# Reshaping a minibinder for a CheW-like domain

The target is a CheW-like domain-containing protein from Gammaproteobacteria: MSNVTTLTTASDELPTQVASLMLPICEHFLLLPNVSVAEIIGCPTIEAVKNKPKWFLGFIEWRSIHVPIISFEIANGMDPSKVSEPRRVAVLNGITGDNGLPFFCLATQGIPRLTRVYTETIVESESAEGDLEFMRVIVNGEDAVIPEVEKLEAMISDNL

The starting design is a 91-residue minibinder: EEEEEEEDEEDEEELRRFQREFLLEQLRELKEFADADEEIAELLAAFEKGEGGDDTLDEFYEILGDNKGKFKLWNAILRRLARLVRRRRSQ

Structure prediction before any mutation:
């Protein structure tokens, strides 16, 4: 608790870096902390479901559990016809608490790159454009989107 | 003919290399930060020695579940770093 409390209480006490992933999706990279992602796997068969929004792709089996998989691009407002078939899947840890969704998946376009985010290497690039974007940034010369993960998790839970 | 098979094998090897590096990085980050420092250190040592298996991965995912609040904290930290850079530019 004590080390964590220092990190959450003041901007002057922020850590110097965050180990992160540049997760490739159509037209963008998503920037996520490493620990938000449980695993990157190949794209298994997606069990499609009826009567769900287009961004709710269905379910996959991961480690003997059914986990919902979604398209961030479509959920964020991209035309479904512009979204390529996924090449990989990122399994994310749910973060909304004990009664929240334990895991959910993002369809991705490949294997992420590991990076470290420092105050000196991240800058805001443009204003956020979709409802699921916290901020658009440039990290080490590359454009990325920091997603609104809690909002996304809530959207998935509301559609289960 | 055999190009598709070789490409698939290379692609799967690349994924396996990434998964191992990624897991080790996660363990190192959690070790500095998580309430279960000794458990995480034990897992890290096992994976560095090449002793990780399915049972070891199950234990890792249990530790992740016990530390769910810290994952929310990591997302908040990333957001605050990004905001801090914005404020510096406005000065």
């Amino acid at each position: 608790m004590s080390n964590v409390t220092t990190l959450t209480t003041a901007s002057d006490e922020l850590p110097t870096q965050v180990a992160s992933l540049m997760l490739p999706i159509c037209e963008h990279f998503l920037l996520l902390p490493n620990v938000s992602v449980a695993e990157i796997i190949g794209c298994p068969t997606i069990e499609a479901v009826k009567n769900k929004p287009k961004w709710f792709l269905g379910f996959i089996e991961w480690r003997s559990i059914h986990v919902p998989i979604i398209s961030f691009e479509i959920a964020n407002g991209m035309d479904p016809s512009k979204v390529s078939e996924p090449r990989r899947v990122a399994v994310l840890n749910g973060i909304t608490g004990d009664n929240g969704l334990p895991f959910f998946c993002l369809a991705t376009q490949g294997i992420p790159r590991l990076t470290r985010v420092y105050t000196e290497t991240i800058v805001e690039s443009e204003s956020a454009e979709g409802d699921l974007e916290f901020m658009r940034v440039i990290v080490n010369g590359e454009d990325a989107v920091i997603p609104e993960v809690e909002k996304l998790e809530a959207m998935i839970s509301d559609n289960l | 003919e055999e190009e598709e098979e070789e490409e698939d094998e290379e692609d799967e090897e690349e994924l396996r290399r990434f998964q191992r590096e990624f897991l080790l990085e996660q363990l190192r980050e959690l070790k500095e930060f998580a309430d279960a420092d000794e458990e995480i250190a034990e897992l890290l040592a096992a994976f560095e020695k090449g002793e990780g298996g399915d049972d070891t991965l199950d234990e890792f995912y249990e530790i992740l579940g016990d530390n769910k609040g810290k994952f929310k904290l990591w997302n908040a930290i990333l957001r605050r770093l990004a905001r801090l850079v914005r404020r510096r530019r406005s000065q």

Binder helix 1 lies across target strands carrying Leu21, Ile40 and Leu114. Helix 3 meets target Ala38 and Arg63, while helix 4 covers target Leu31 to Val35 and reaches toward Phe134. All structures and binding effects described here are computed, not measured. Each variant mutates the working design, the best binder up to that point.

## Helices 1 and 3 around target Val37

With F22G and L57E introduced, the predicted affinity for the target falls sharply, and the variant is dropped. Binder Phe22 originally rests against target Leu21, Asn34, Val37 and Leu114, and binder Leu57 against target Arg63. The mutant cannot be placed reliably on the target. Glycine removes a large side chain and tends to destabilize helices, a plausible cause, though its effect cannot be separated from that of L57E.

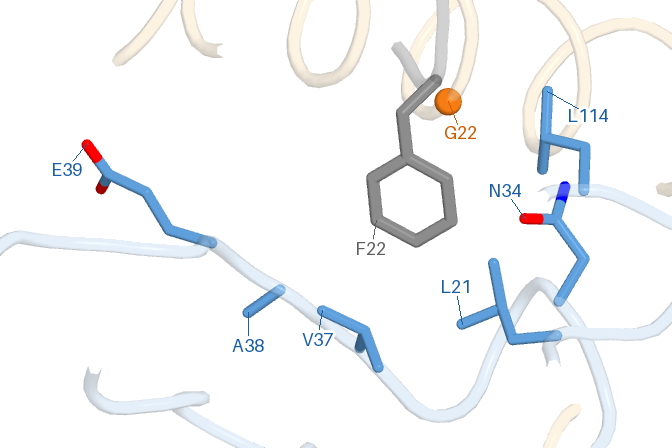
F22G is shown with the old side chain in gray, the new residue in orange, and target residues including Leu21, Asn34, Val37 and Leu114 in blue. Throughout, dashed lines are the polar contacts of just the one model drawn; some don't hold up in repeat predictions, and the text doesn't count them.

Variant 2 is G65A: predicted binding holds steady versus the working design. Neither glycine nor alanine makes a lasting target contact from this helix 3 position. Alanine's greater preference for helices brings no evident benefit, and the binder keeps Gly65.

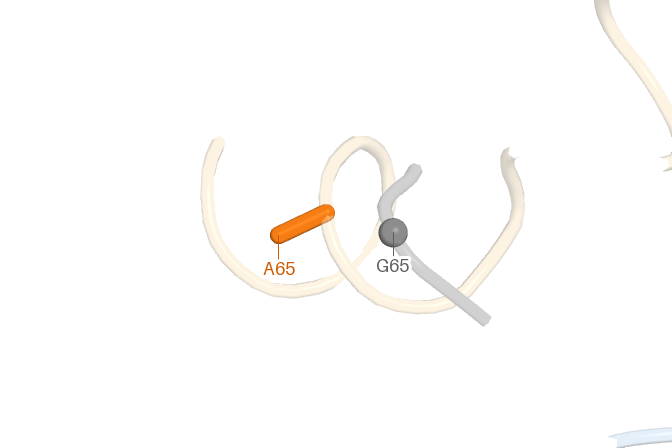
G65A is shown, with no target residue near enough to draw.

For Q19R, the computed verdict on binding is neutral. Binder Gln19 hydrogen-bonds to the backbone of target Ile40, whereas arginine forms a salt bridge with target Glu39. One polar link may simply substitute for the other. Binder Leu81 and Leu84 also lose contact with target Leu14, without apparent net cost. The mutation is not kept.

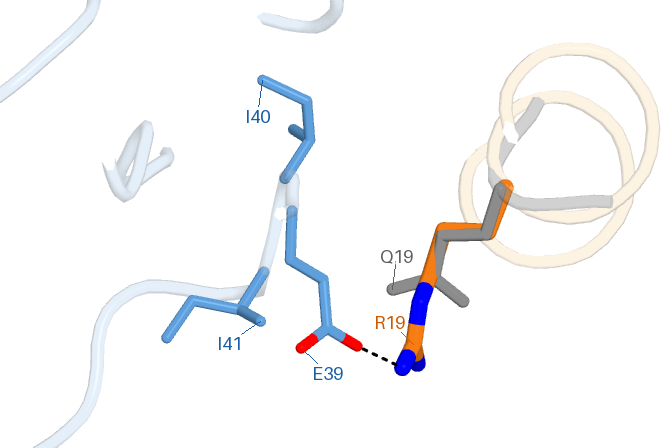
Q19R is shown beside target Glu39, Ile40 and Ile41.

## Helices 1 and 4 around target Pro33 to Val35

Here F22K and L81I together raise predicted binding. Binder Lys22 retains the phenylalanine's packing against target Leu21, Asn34 and Val37, gives up Leu114, and adds hydrogen bonds to Asn34 and the backbone of Val37. Lysine seems suited to this mixed surface because its hydrocarbon stem can pack while its amino group reaches backbone carbonyls. Binder Gln26 loses its own bonds to that backbone.

On helix 4, position 81 exchanges target Leu14 and Val18 for Gln17, Val117, Tyr118 and Thr119. Either mutation could supply the gain, and both enter the working design.

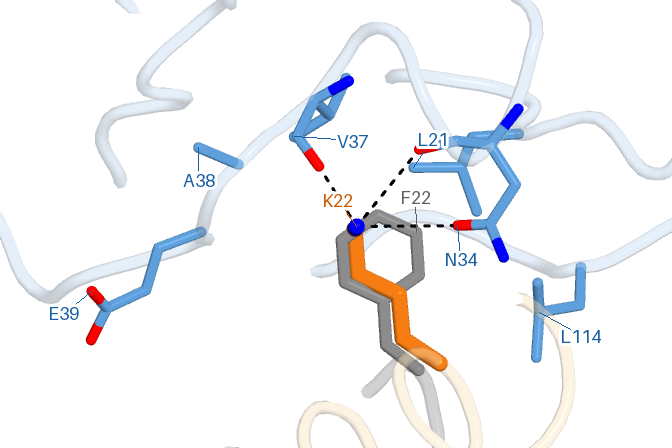
F22K is shown with target Leu21, Asn34, Val37 and Leu114.

If the binder is given W74Q, it is expected to bind the target worse. Binder Trp74, on helix 4, touches target Pro15, Val18, Pro33 and Val35, while glutamine reaches only the last two. A small polar amide is probably a poor substitute for a broad ring on this nonpolar surface, and the tryptophan stays.

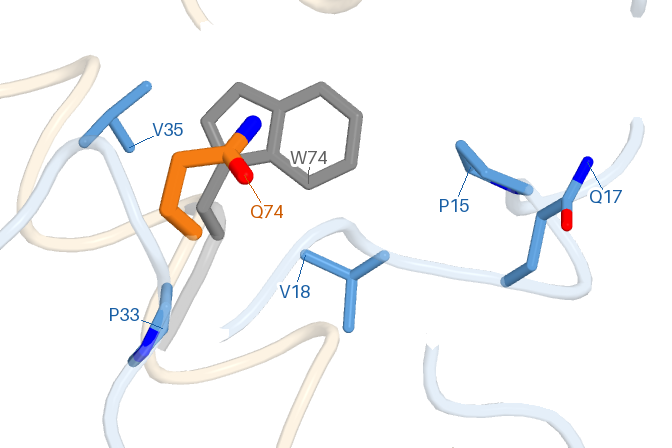
W74Q is shown with target Pro15, Val18, Pro33 and Val35.

In this model, L15D, K22A, F33V and L57I appear to leave the binder far worse at binding, with no dependable bound arrangement. In the working design, binder Leu15 lies against target Ile40, Ile41 and Ile111, an unfavorable setting for a charged aspartate. Alanine cannot make the side-chain hydrogen bonds of binder Lys22. These seem likelier causes than the mutations at binder Phe33, which touches target Pro15, or binder Leu57, which now has no stable contact. None is tested alone, and all are discarded.

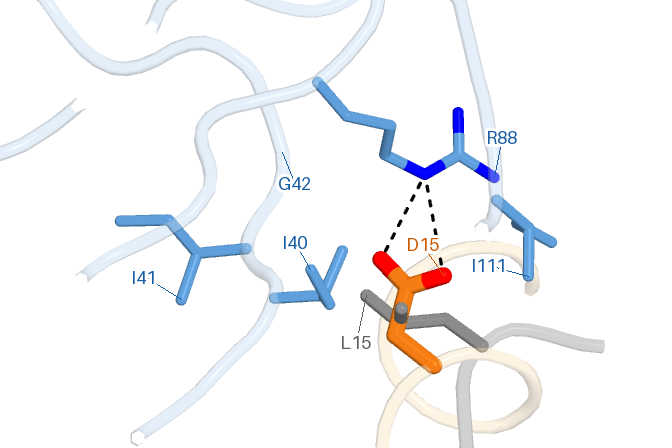
L15D is shown with target Ile40, Ile41, Arg88 and Ile111.

With Q26R, K72M, W74A and N75D introduced, modelled affinity falls. Binder position 26 goes from packing against target Asn34 and Val35 to touching Val35 and Ala38, with hydrogen bonds to Asn93 and the Val35 backbone. Position 72 trades a salt bridge with target Glu150 for contact with Ile95, which position 75 touches both before and after. Binder Ala74 keeps only target Pro33 among the tryptophan's partners. Losing the ring may outweigh the new bonds, as W74Q would suggest, but the effects are mixed together. The working design is unchanged.

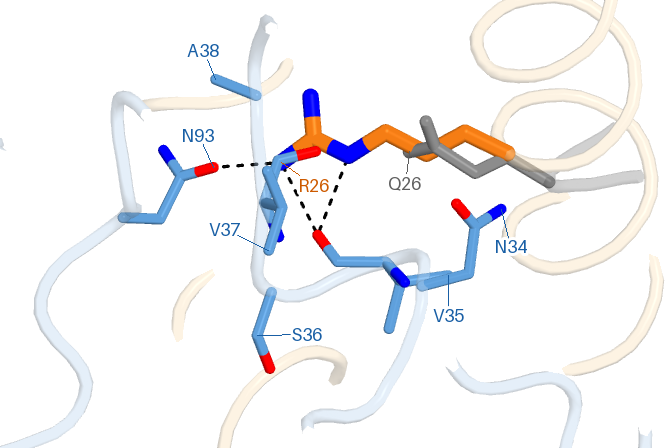
Q26R is shown with target Asn34, Val35, Ala38 and Asn93.

## The target Ala38 region and the binder's loops

Variant 8 combines Y61L and K72R: computed binding stays about level, and neither is adopted. Binder Tyr61 packs against target Ala38 and Arg63 and hydrogen-bonds to the Ala38 backbone, whereas leucine only grazes Arg63. Binder Arg72 replaces the salt bridge to target Glu150 with a bond to the backbone of Ile95. The lost contacts may be dispensable, or offset by this bond and a new salt bridge from binder Asp11 to target Arg87.

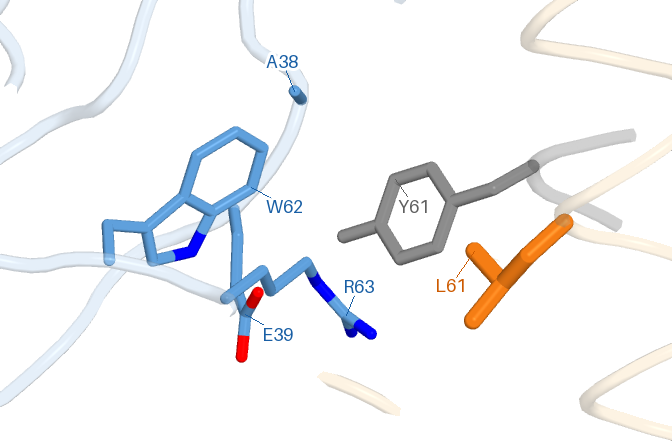
Y61L is shown with target Ala38, Glu39, Trp62 and Arg63.

For K22Y with Y61I, the predicted verdict is strongly unfavorable, and the pair is rejected. No trustworthy complex emerges, so only the old contacts can guide us. Position 61 has just tolerated leucine, which casts suspicion on losing the bonds from binder Lys22 to target Asn34 and Val37. Yet the starting design accommodates phenylalanine there, so a ring alone is no explanation. Tyrosine's hydroxyl, or the branching of isoleucine within helix 3, may contribute.

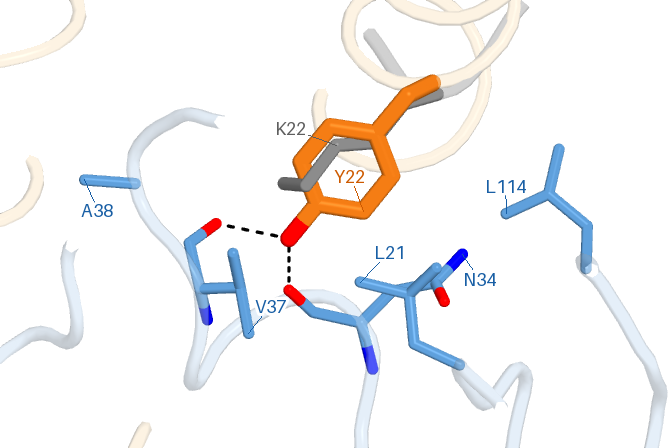
K22Y is shown with target Leu21, Asn34, Val37 and Leu114.

Here the loop mutations F33D and R86N lower predicted binding. Binder Asp33 loses the phenylalanine's contact with target Pro15. Binder Arg86 forms a salt bridge with target Glu124 and leans on Met135, but the shorter, neutral asparagine hardly reaches either. Helix 4 also sheds contacts with target Gln17, Pro33 and Ile146, suggesting that one or both loops help to seat it. Neither mutation is kept.

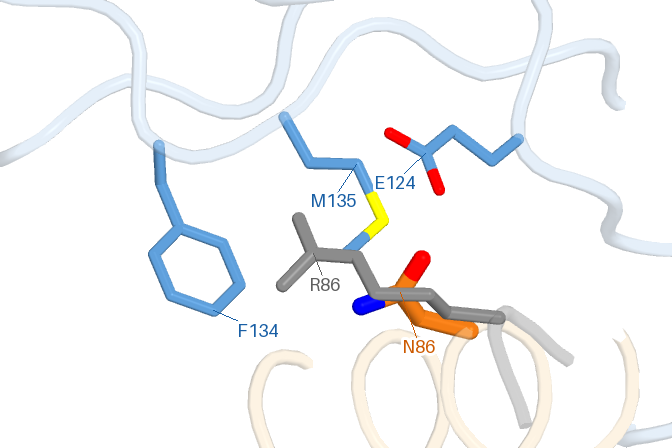
R86N is shown with target Glu124, Phe134 and Met135.

## The middle of helix 1 and the face of helix 4

If the binder is given L24I, it is predicted to bind better, and the mutation joins the working design. Neither side chain makes a persistent target contact, so the effect is presumably indirect, perhaps a small adjustment of helix 1. Binder Gln26 and Glu29 gain interactions with target Val35, and binder Ile81 with target Thr16, while binder Trp74 loses target Pro15.

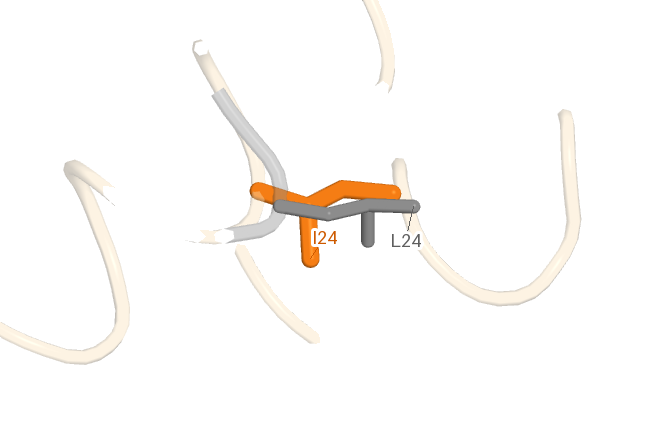
L24I is shown, with no target residue close enough to appear.

In this model, N75I appears to make the binder better at binding the target. Binder Asn75 touches only target Ile95, while isoleucine also reaches Pro33 and Val149. All are nonpolar, so a better hydrophobic fit is the likely reason. Elsewhere, binder Leu64 and Lys68 pick up target Phe103 and Gly97, respectively. N75I is carried forward.

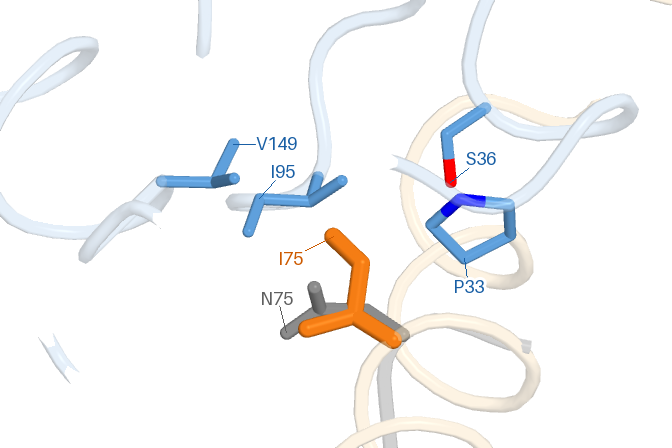
N75I is shown with target Pro33, Ser36, Ile95 and Val149.

With F71M and R80M introduced, computed affinity drops steeply, and the variant is set aside. Binder Met71 keeps the phenylalanine's partners, target Val35 and Asn93, while binder Met80 only brushes target Leu14, where arginine makes fuller contact. The recently gained contacts with target Phe103 and Gly97 disappear. A rigid ring may brace the start of helix 4 better than flexible methionine, but the contacts do not fully explain so large a loss or identify the responsible mutation.

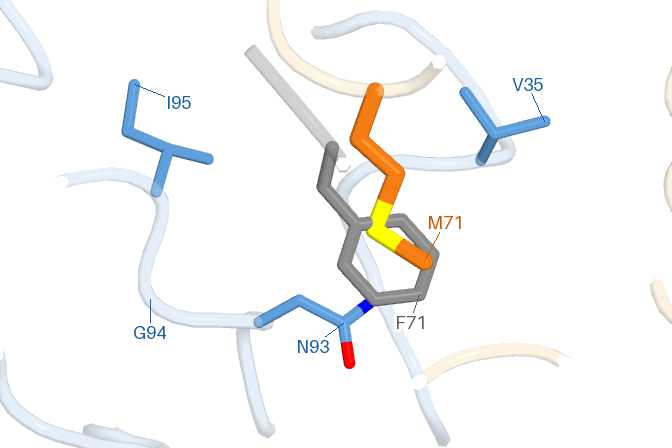
F71M is shown with target Val35, Asn93, Gly94 and Ile95.

Variant 14 combines E7F, E25L, G53T and L73R: predicted binding improves over the working design, and all four are retained. Only position 25 steadily touches the target. Leucine there keeps target Ala19 but gives up Leu114 and the glutamate's salt bridge with Arg116. Meanwhile binder Phe18 regains target Leu114, and binder Leu30 meets target Val35. The salt bridge is evidently dispensable in this combination, though the gain could also arise indirectly from the other mutations.

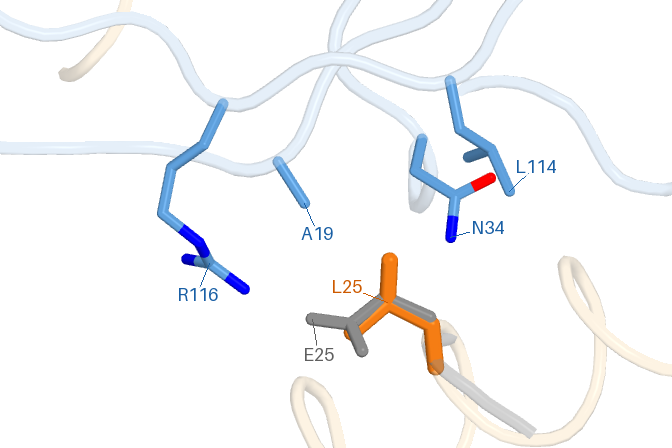
E25L is shown with target Ala19, Asn34, Leu114 and Arg116.

For W74Q in this updated design, the modelled verdict on binding is unfavorable. Binder Trp74 now touches target Pro33 and Val35, and glutamine keeps both and adds Val18. Having more neighbors does not compensate, which suggests that the ring's size and nonpolar character are what count. Binder Asp58 also loses a salt bridge with target Arg63, and binder Leu30 and Leu64 lose packing. The tryptophan is again retained.

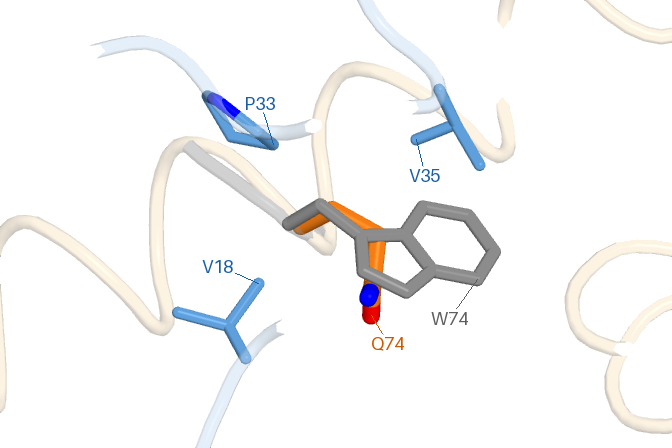
W74Q is shown with target Val18, Pro33 and Val35.

Here E14W, K22I, Q26R and L78K greatly lower predicted binding, leaving no credible bound structure. Binder Leu78 normally sits among target Val18, Leu31, Leu32, Pro33, Val117 and Ile146, where lysine would probably bury a charge. Isoleucine also removes the amino group of binder Lys22. The other mutations may disturb the contacts of binder Glu14 with target Ile111 and of binder Gln26 with target Val35 and Val37. The loss cannot be apportioned, and none is kept.

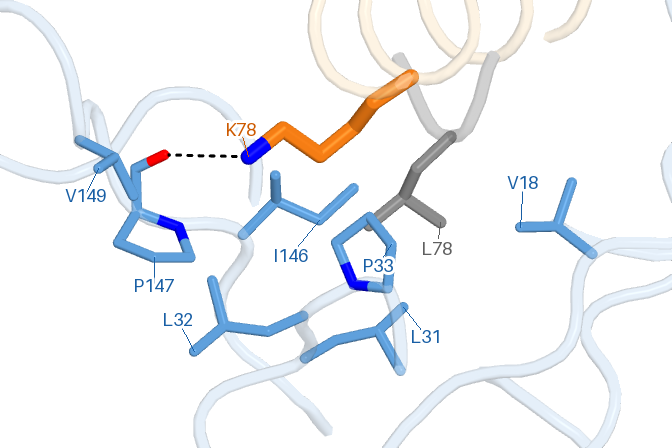
L78K is shown with target Val18, Leu31, Leu32, Pro33 and Ile146.

## The whole interface

The best design overall is: EEEEEEFDEEDEEELRRFQREKLILQLRELKEFADADEEIAELLAAFEKGEGTDDTLDEFYEILGDNKGKFKRWIAILRRIARLVRRRRSQ

It carries E7F, F22K, L24I, E25L, G53T, L73R, N75I and L81I. Its interface is confidently modelled, and it is predicted to bind far better than the starting design.

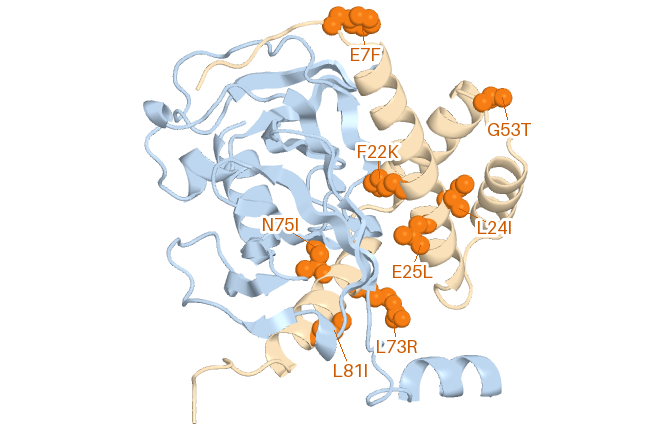
The final complex is shown with the target in pale blue, the binder in pale orange, and side chains that differ from the start as orange spheres.

On helix 1, the predictions favor hydrophobic packing beside a polar anchor. Binder Leu15 and Phe18 cover target Ile40 and Ile111, while binder Lys22 both packs and hydrogen-bonds at target Asn34 and Val37. The lysine's benefit appears only jointly with binder Ile81, which lies against target Val117 to Thr119. Isoleucine is preferred to leucine at binder position 24 despite making no steady contact.

On helix 4, they favor substantial nonpolar side chains around target Pro33 and Val35. Single mutations support tryptophan at binder position 74 and isoleucine at 75. Combined mutations argue less directly for keeping binder Phe71, Leu78 and Arg80, along with Phe33 and Arg86 in the loops.

The predictions tolerate losing the salt bridges at binder positions 25 and 72 in the combinations tried. They disfavor variants that put a charge at 15 or 78, replace the lysine at 22, or give position 74 a small or polar side chain.